User: What chemical problem does this site pose for a binder?

Expert: The target, the tRNA threonylcarbamoyladenosine biosynthesis protein TsaE from a Marinimicrobia bacterium, presents hydrophobic side chains among acidic ones. A binder has to cover the greasy parts while accommodating the charges nearby. All structures and outcomes here are computed predictions, and real binding may differ.

User: The target sequence is MSQVSRIAGQQLPARRNLNGRDAGPGAYINPLSLSKVEQITTSPEETRNLARDFASDLNSGDVLALSGDLGSGKTTFVQGLAVGLDITVNVVSPTFKLVNEFDGRLPLYHLDFYRIESASEVVALGIEHYLFGDGVTVIEWADRYPEVIPDDAIQIHFDVVSETERQITVEKPDLK

The starting design, a 63-residue minibinder, is HRSRRARERIKQLIEEAVELARQLRQAAYGDGGERRIRRIMRRLAYLMRQIARLLLELVEERR

The predicted pose of the binder on its target:
């Protein structure tokens, strides 16, 4: 069951951290919308730690759709996910290979749409086998082809706030 | 050619969708759990969206 994100509003919403921890007393989760959590990190290590903790909540079949500019922390986040899934090899973006597969507590399927030229090219790769397989699928540049992303994917957006700061926004759909 | 590849891919997706629909029917009449039904429905819905999109693209290319 996905968490409903609570938007800042003084009366109802509560907010949770990306790792599932409460944001503290007075935080609210909006019961009427997607679960949405925003957090600022101040270094690549903080981003990896956040993702490592987030990985504890992932299940087989989960799809993470990552969006954000170059250098915004997407690959760093995936490195943290890999650590949280007990993956011991180095994780680099598969930009030119399209897909990397890793074995861990759950399989991790790491995709990158940066160099894909059409949605039809994505479908031709047989992406549905990863999306509906036995592991977690994480897709960098997923917003390039939203039509090939499952409706129940977890959306993670990365904003550059300053040289060292990134805002990471996680939206979990209110689907089962 | 792209047209031939697209038609072949559409055929593959349709065949998979038909099989998923058969599995869904069996789960609905059997002791299949709600989780299995939802999993099949999730995949089937996704495939139907991709089939529709590819068919529309094929029609647009014929103009």
């Amino acid at each position: 069951m996905s968490q409903v994100s609570r938007i800042a509003g003084q009366q109802l919403p509560a907010r949770r951290n990306l790792n599932g921890r409460d944001a503290g007393p007075g935080a609210y989760i909006n019961p009427l919308s997607l679960s949405k959590v925003e957090q600022i990190t101040t270094s690549p290590e903080e981003t990896r730690n956040l993702a490592r903790d987030f990985a504890s909540d992932l299940n087989s079949g989960d799809v993470l759709a990552l969006s954000g500019d170059l250098g915004s922390g997407k690959t760093t986040f995936v490195q943290g996910l890999a650590v949280g899934l007990d993956i011991t090899v180095n994780v680099v973006s598969p930009t030119f290979k399209l897909v990397n597969e890793f074995d861990g507590r759950l399989p991790l399927y790491h995709l990158d749409f940066y160099r894909i030229e059409s949605a039809s090219e994505v479908v031709a790769l047989g992406i549905e086998h990863y999306l509906f397989g036995d592991g977690v699928t994480v897709i960098e540049w997923a917003d390039r082809y939203p039509e090939v992303i499952p409706d129940d994917a977890i959306q993670i957006h990365f904003d550059v706030v300053s040289e060292t700061e990134r805002q990471i926004t996680v939206e979990k759909p209110d689907l089962k | 050619h792209r047209s031939r590849r697209a038609r072949e891919r559409i055929k593959q997706l349709i065949e998979e969708a038909v099989e998923l629909a058969r599995q869904l029917r069996q789960a609905a009449y059997g002791d299949g759990g709600e989780r299995r039904i939802r999993r099949i429905m999730r995949r089937l819905a996704y495939l139907m969206r991709q089939i529709a999109r590819l068919l529309l693209e094929l029609v647009e290319e014929r103009r």

How do they meet?

Expert: Mainly through the binder's second helix. Its Y46 rests on target L131, F132, V148 and P150, while R42 and R49 form salt bridges with target D152 and D151. From the first helix, R9 pairs with target E128. Substitutions are always in the binder, and residues numbered above 100 are always the target's.

User: The first trial makes E16→D and R42→M. Does it bind better or worse than the start?

Expert: Neither; predicted binding is about the same, so the start remains the current lead. D16 keeps a negative charge near E128. M42 still touches D152 but gives up the salt bridge, the F132 contact and a hydrogen bond to the backbone of target G61. Binder R53 gains a salt bridge with E147, which may compensate.

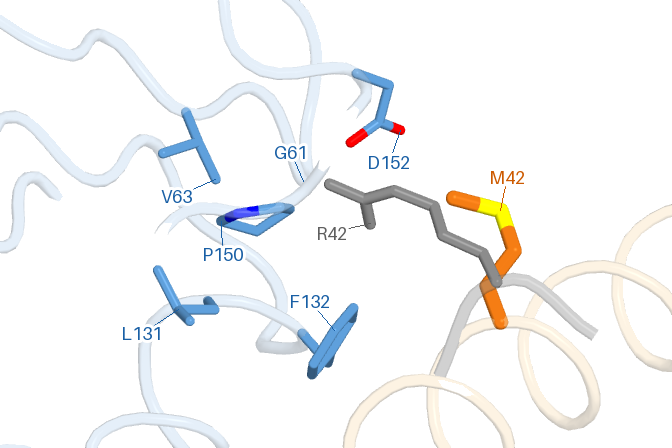
R42→M near target G61, F132 and D152, with the old side chain gray, the new one orange and target residues blue. Here and below, any dashes link polar atoms that lie close in one sampled model; the description keeps to bonds found in a majority of the models.

User: After R43→K, does it bind more or less avidly?

Expert: More avidly, the prediction says, and this becomes the current lead. Both side chains are positive and lie against F132, so the contacts don't explain the gain.

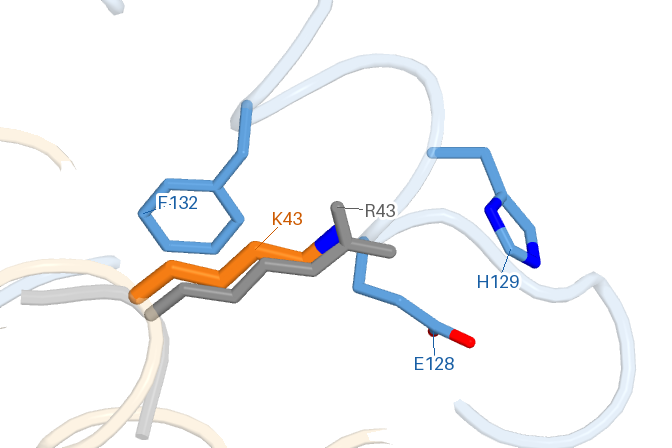
R43→K beside target E128, H129 and F132.

User: What do R9→E, E16→Q and R49→M do to affinity?

Expert: They reduce predicted affinity sharply, leaving no reliable docking arrangement. The salt bridges from R9 to E128 and R49 to D151 are no longer possible, and E9 would put an acid near an acid. That is a plausible cause, though the three effects can't be separated.

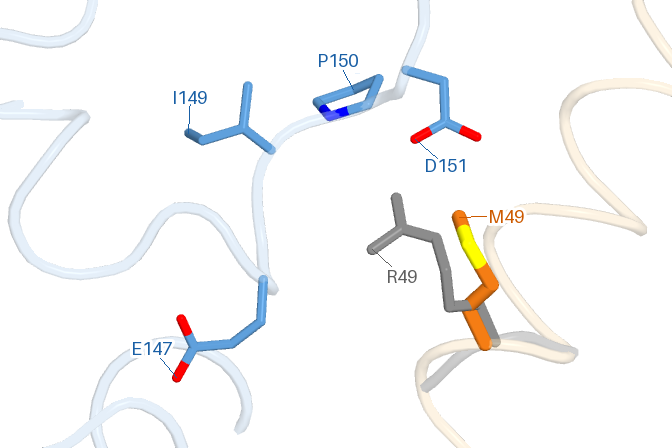
R49→M, overlaid on the earlier pose, near target E147, I149 and D151.

User: Is R42→F alone better or worse?

Expert: Worse; modelled binding drops and the placement becomes uncertain. Phenylalanine cannot reproduce arginine's polar bonds to D152 and target G61. Methionine lacks those too and is tolerated alongside D16, so the rigid ring may be the greater problem.

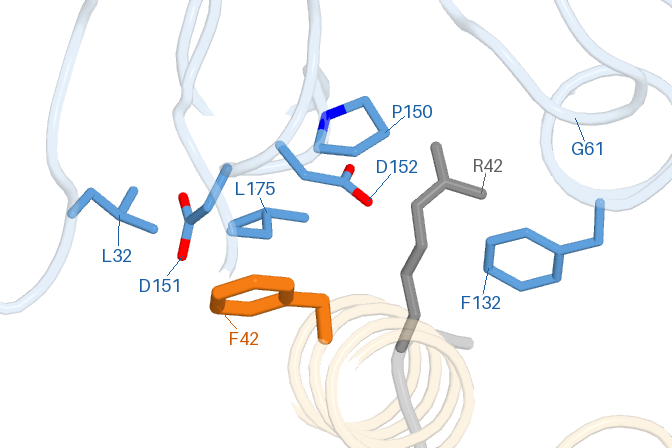
R42→F near target G61, F132 and D152.

User: Is binding more or less avid after R9→I and R42→I?

Expert: Less avid, by prediction, with no dependable pose. Neither isoleucine can keep the salt bridges to E128 and D152. Branching next to the backbone also suits helices less well, but either substitution could be responsible.

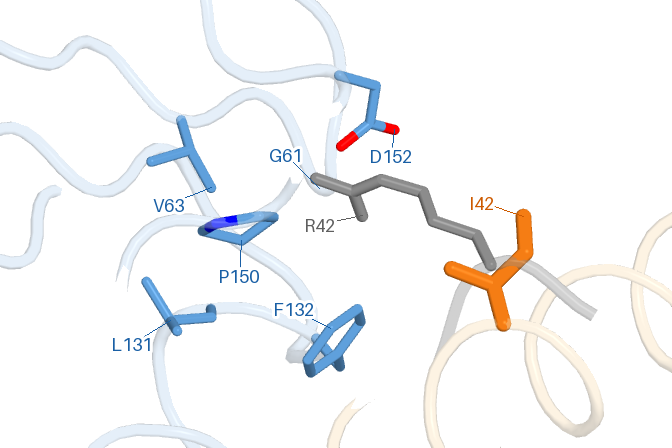
R42→I near target L131, F132 and D152.

User: What happens to affinity with R53→P and E57→Q?

Expert: Computed affinity falls, and the model cannot place the binder with confidence. In the current lead, R53 lies against E147 and E57 only grazes S120. Proline has no backbone NH for helical hydrogen bonding, making it the likelier culprit.

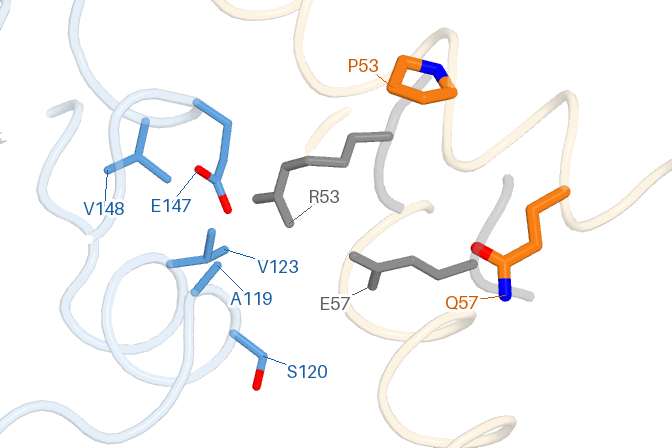
R53→P and E57→Q near target A119, S120 and E147.

User: Do R35→K and Y46→W make it better or worse?

Expert: Better; predicted binding improves, and both carry forward. Position 35 has no lasting target contact either way. W46 keeps tyrosine's hydrogen bond to the V148 backbone and its contacts with L131, F132 and P150, trading packing on V148 for I127 and E128. The larger ring probably covers this hydrophobic patch better, though it isn't tested alone.

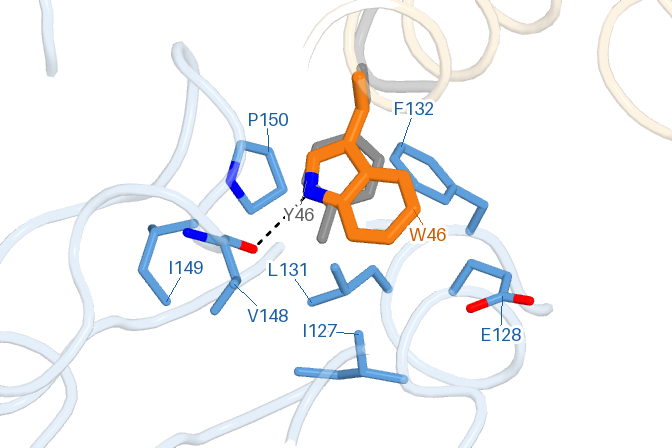
Y46→W among target I127, L131, F132 and V148.

User: With L13→N, E16→Q and R42→A, is it more or less avid?

Expert: Much less avid in the model, which finds no convincing pose. L13 brushes V123 and E128, and asparagine makes that first-helix position polar. Q16 removes a charge near E128, while alanine is too short to replace R42 against F132 and D152. The blame can't be assigned to any one.

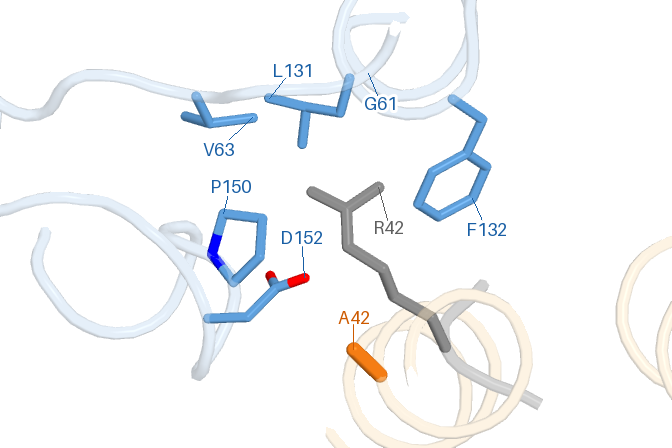
R42→A near target G61, F132 and D152.

User: How do R9→L, G33→S and R42→K affect affinity?

Expert: They raise predicted affinity, and all three join the current lead. L9 gives up the E128 salt bridge and a hydrogen bond to the V123 backbone, but packs against S120 as well as V123 and A124, a surface that plausibly suits leucine. K42 keeps the D152 salt bridge and F132 contact, losing the bond to target G61. S33, in the loop, stays off the target. Binder L13 and R39 also settle against V123 and F132, respectively, so the credit belongs to the set.

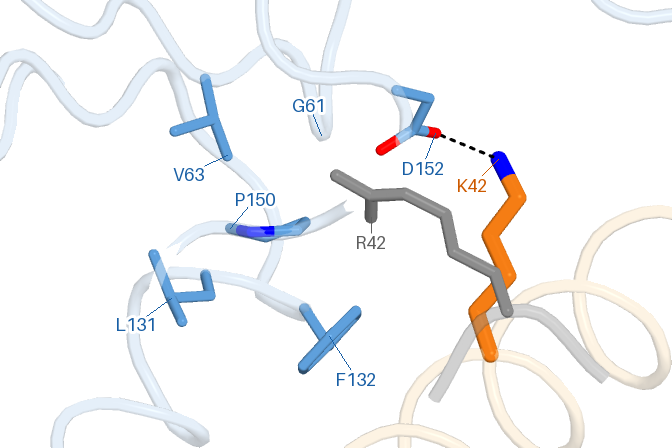
R42→K beside target F132 and D152.

User: Is the variant with K43→R and R53→M better or worse?

Expert: Worse; expected binding drops. K43 here touches E128 and F132 and hydrogen-bonds to H129, whereas arginine keeps only F132. M53 loses the E147 contact. Either could matter, and the result agrees with the earlier preference for lysine at 43.

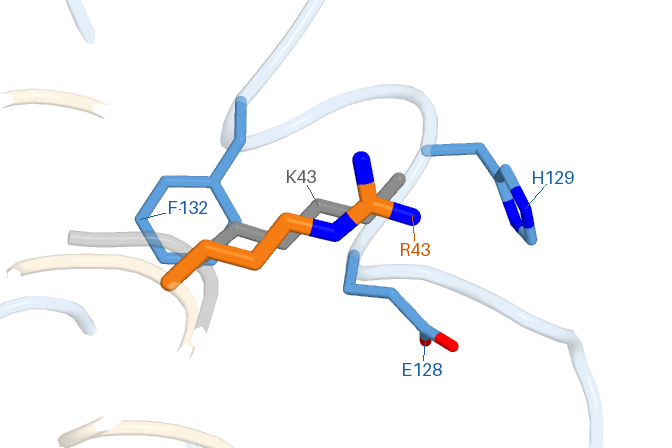
K43→R beside target E128, H129 and F132.

User: After A6→L and R62→M, is binding more or less avid?

Expert: More avid, as modelled, and both are kept. L6 just reaches S120, which alanine does not, and binder L54 now packs there too. Position 62 stays clear of the target. Extra coverage around S120 may help, but these small changes explain the gain only weakly.

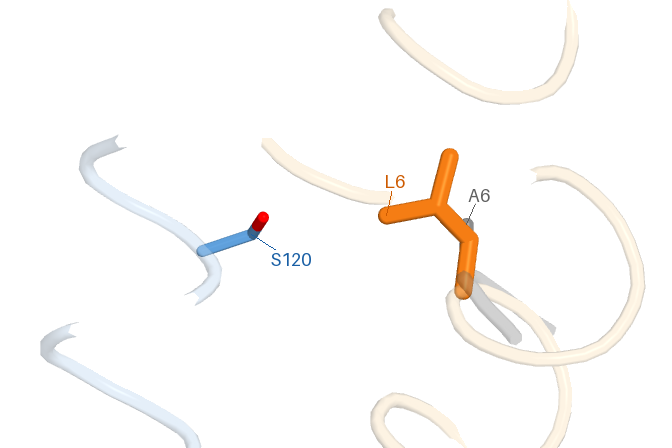
A6→L near target S120.

User: What do S3→V and L55→I do to affinity?

Expert: They leave predicted affinity about where it is, and aren't adopted. Neither position has a consistent target contact before or after. Binder K42 slips off F132 and W46 off V123, without evident cost.

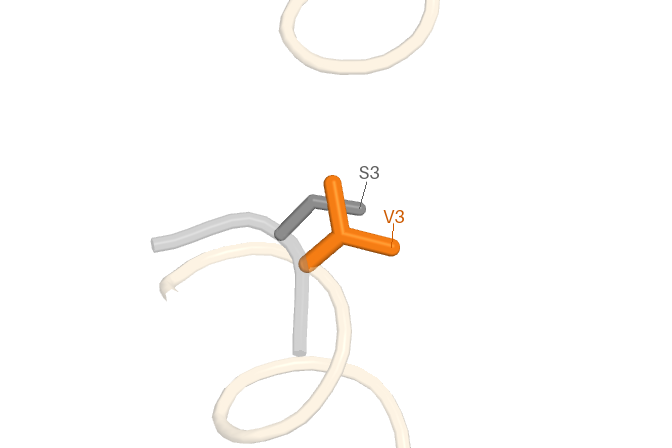
S3→V, with no target residue close enough to draw.

User: Do L9→Y and R53→H bind better or worse?

Expert: Far worse, by prediction. Y9 keeps only A124, losing leucine's contacts with S120 and V123, while H53 still meets E147. The tyrosine ring may fit this surface poorly, though histidine's shorter reach and weaker charge could also contribute.

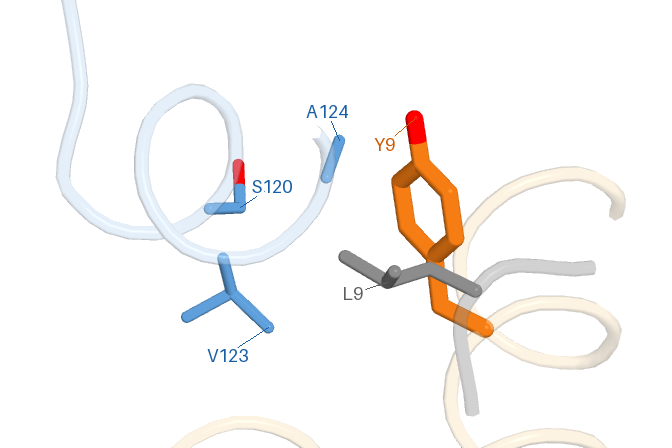
L9→Y beside target S120, V123 and A124.

User: Is it more or less avid with L6→Y and L13→Y?

Expert: Less avid, according to the model, despite new contacts. Y6 packs on S120, and Y13 keeps V123 while adding hydrogen bonds to its backbone and to E128. However, binder L9 loses S120, E16 loses E128 and R39 loses F132. The bulky rings may shift the binder enough to outweigh what they add.

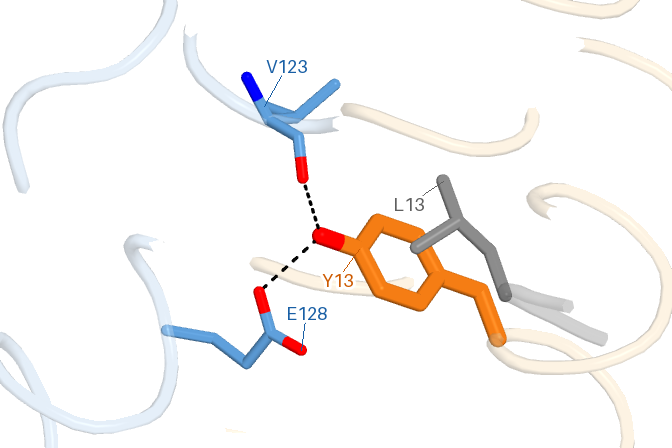
L13→Y beside target V123 and E128.

User: What does W46→K do to affinity?

Expert: It cuts predicted affinity severely, and no trustworthy pose remains. In the current lead, W46 spans V123, I127, E128, L131, F132 and V148. Lysine is too slender to cover that area and would bring a charge into mostly hydrophobic surroundings, which likely explains the loss.

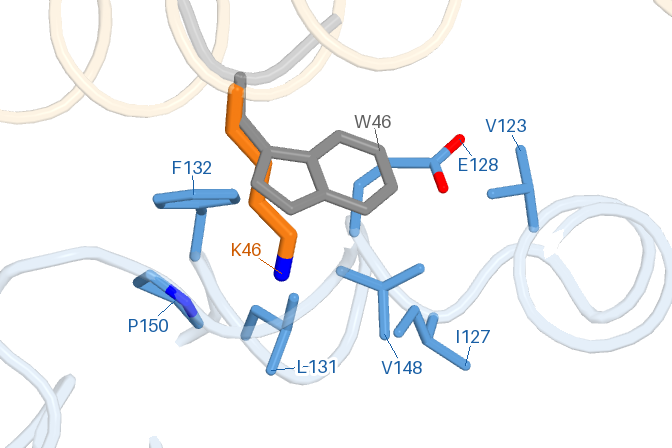
W46→K, overlaid on the earlier pose, among target I127, L131, F132 and V148.

User: Are I14→T, Y29→A and R49→K better or worse?

Expert: Neither; computed binding is about the same, and the current lead stays. First-helix positions 14 and 29 don't engage the target in either form. K49 preserves the D151 salt bridge, suggesting that either positive side chain serves.

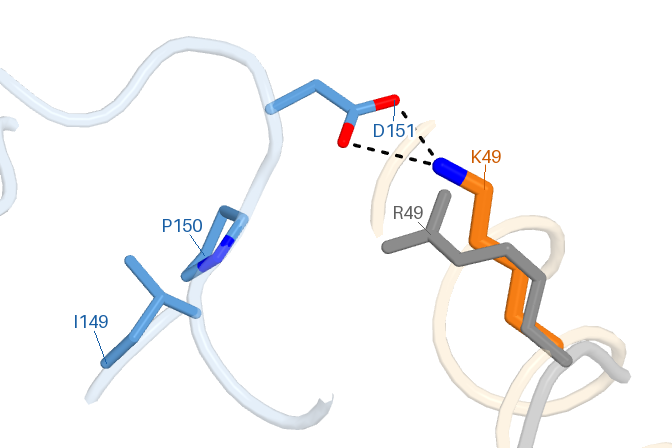
R49→K near target I149, P150 and D151.

User: After E16→K and M48→E, is binding more or less avid?

Expert: Less avid, the model indicates. K16 turns a like-charge pairing with E128 into a salt bridge, but binder L47 loses its E128 contact. Position 48 stays off the target, though glutamate there might disturb the binder's own packing or repel the acidic site. The contacts leave the cause unclear.

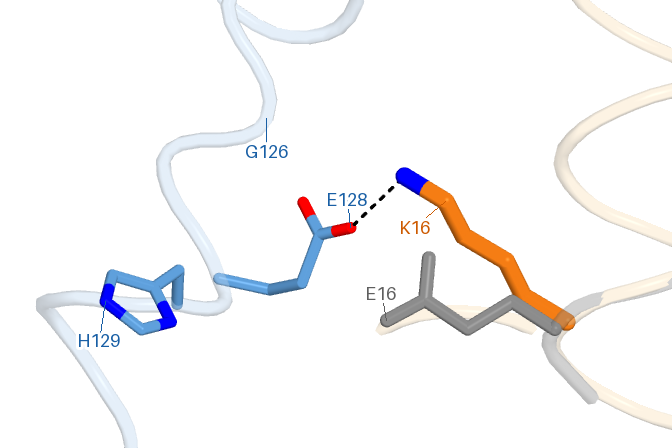
E16→K near target E128 and H129.

User: How do K43→M, W46→G and R53→N affect affinity?

Expert: They greatly reduce expected affinity, with no credible docking. Glycine removes the ring from the hydrophobic patch and tends to loosen helices. M43 drops the positive charge beside E128, and N53 does so beside E147. Losing tryptophan may be enough, given the W46→K result, but it isn't isolated here.

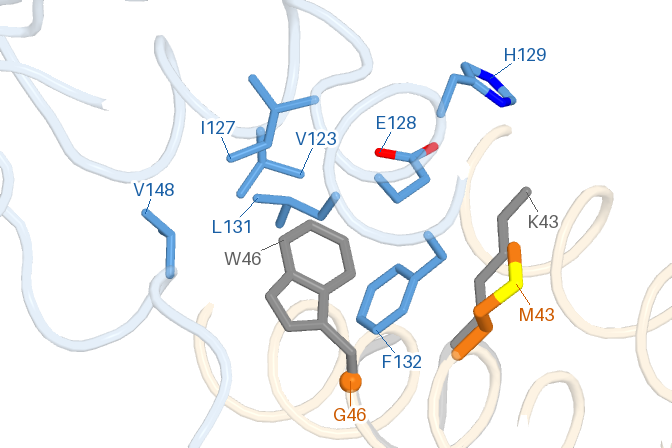
W46→G and K43→M, overlaid on the earlier pose, near target E128, L131 and F132.

User: Which design is best overall?

Expert: The one carrying A6→L, R9→L, G33→S, R35→K, R42→K, R43→K, Y46→W and R62→M. It is predicted to bind far better than the start, with a confidently modelled interface.

Its sequence is HRSRRLRELIKQLIEEAVELARQLRQAAYGDGSEKRIRRIMKKLAWLMRQIARLLLELVEEMR

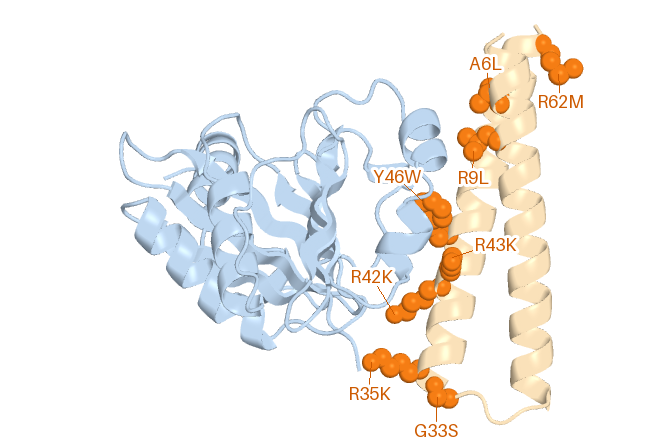
The final complex, with the target pale blue, the binder pale orange and side chains that differ from the start as orange spheres.

User: What does this target want from a binder?

Expert: The predictions favor a large aromatic at binder position 46, with tryptophan covering the patch around I127, L131, F132 and V148. Around it they favor long, positive side chains: lysine at 43 by E128 and F132, lysine or arginine at 42 and 49 for D152 and D151, and arginine at 53 by E147. Methionine appears tolerable at 42, so flexibility may matter there as well as charge. On the first helix, they favor leucines at 6, 9 and 13, facing S120, V123 and A124.

They disfavor lysine or glycine at 46 and phenylalanine at 42. Less certainly, since these come in combinations, they argue against tyrosines at those leucine positions, glutamate or isoleucine at 9, short or branched residues at 42, and proline within the second helix. An added hydrogen bond or salt bridge does not by itself ensure better predicted binding.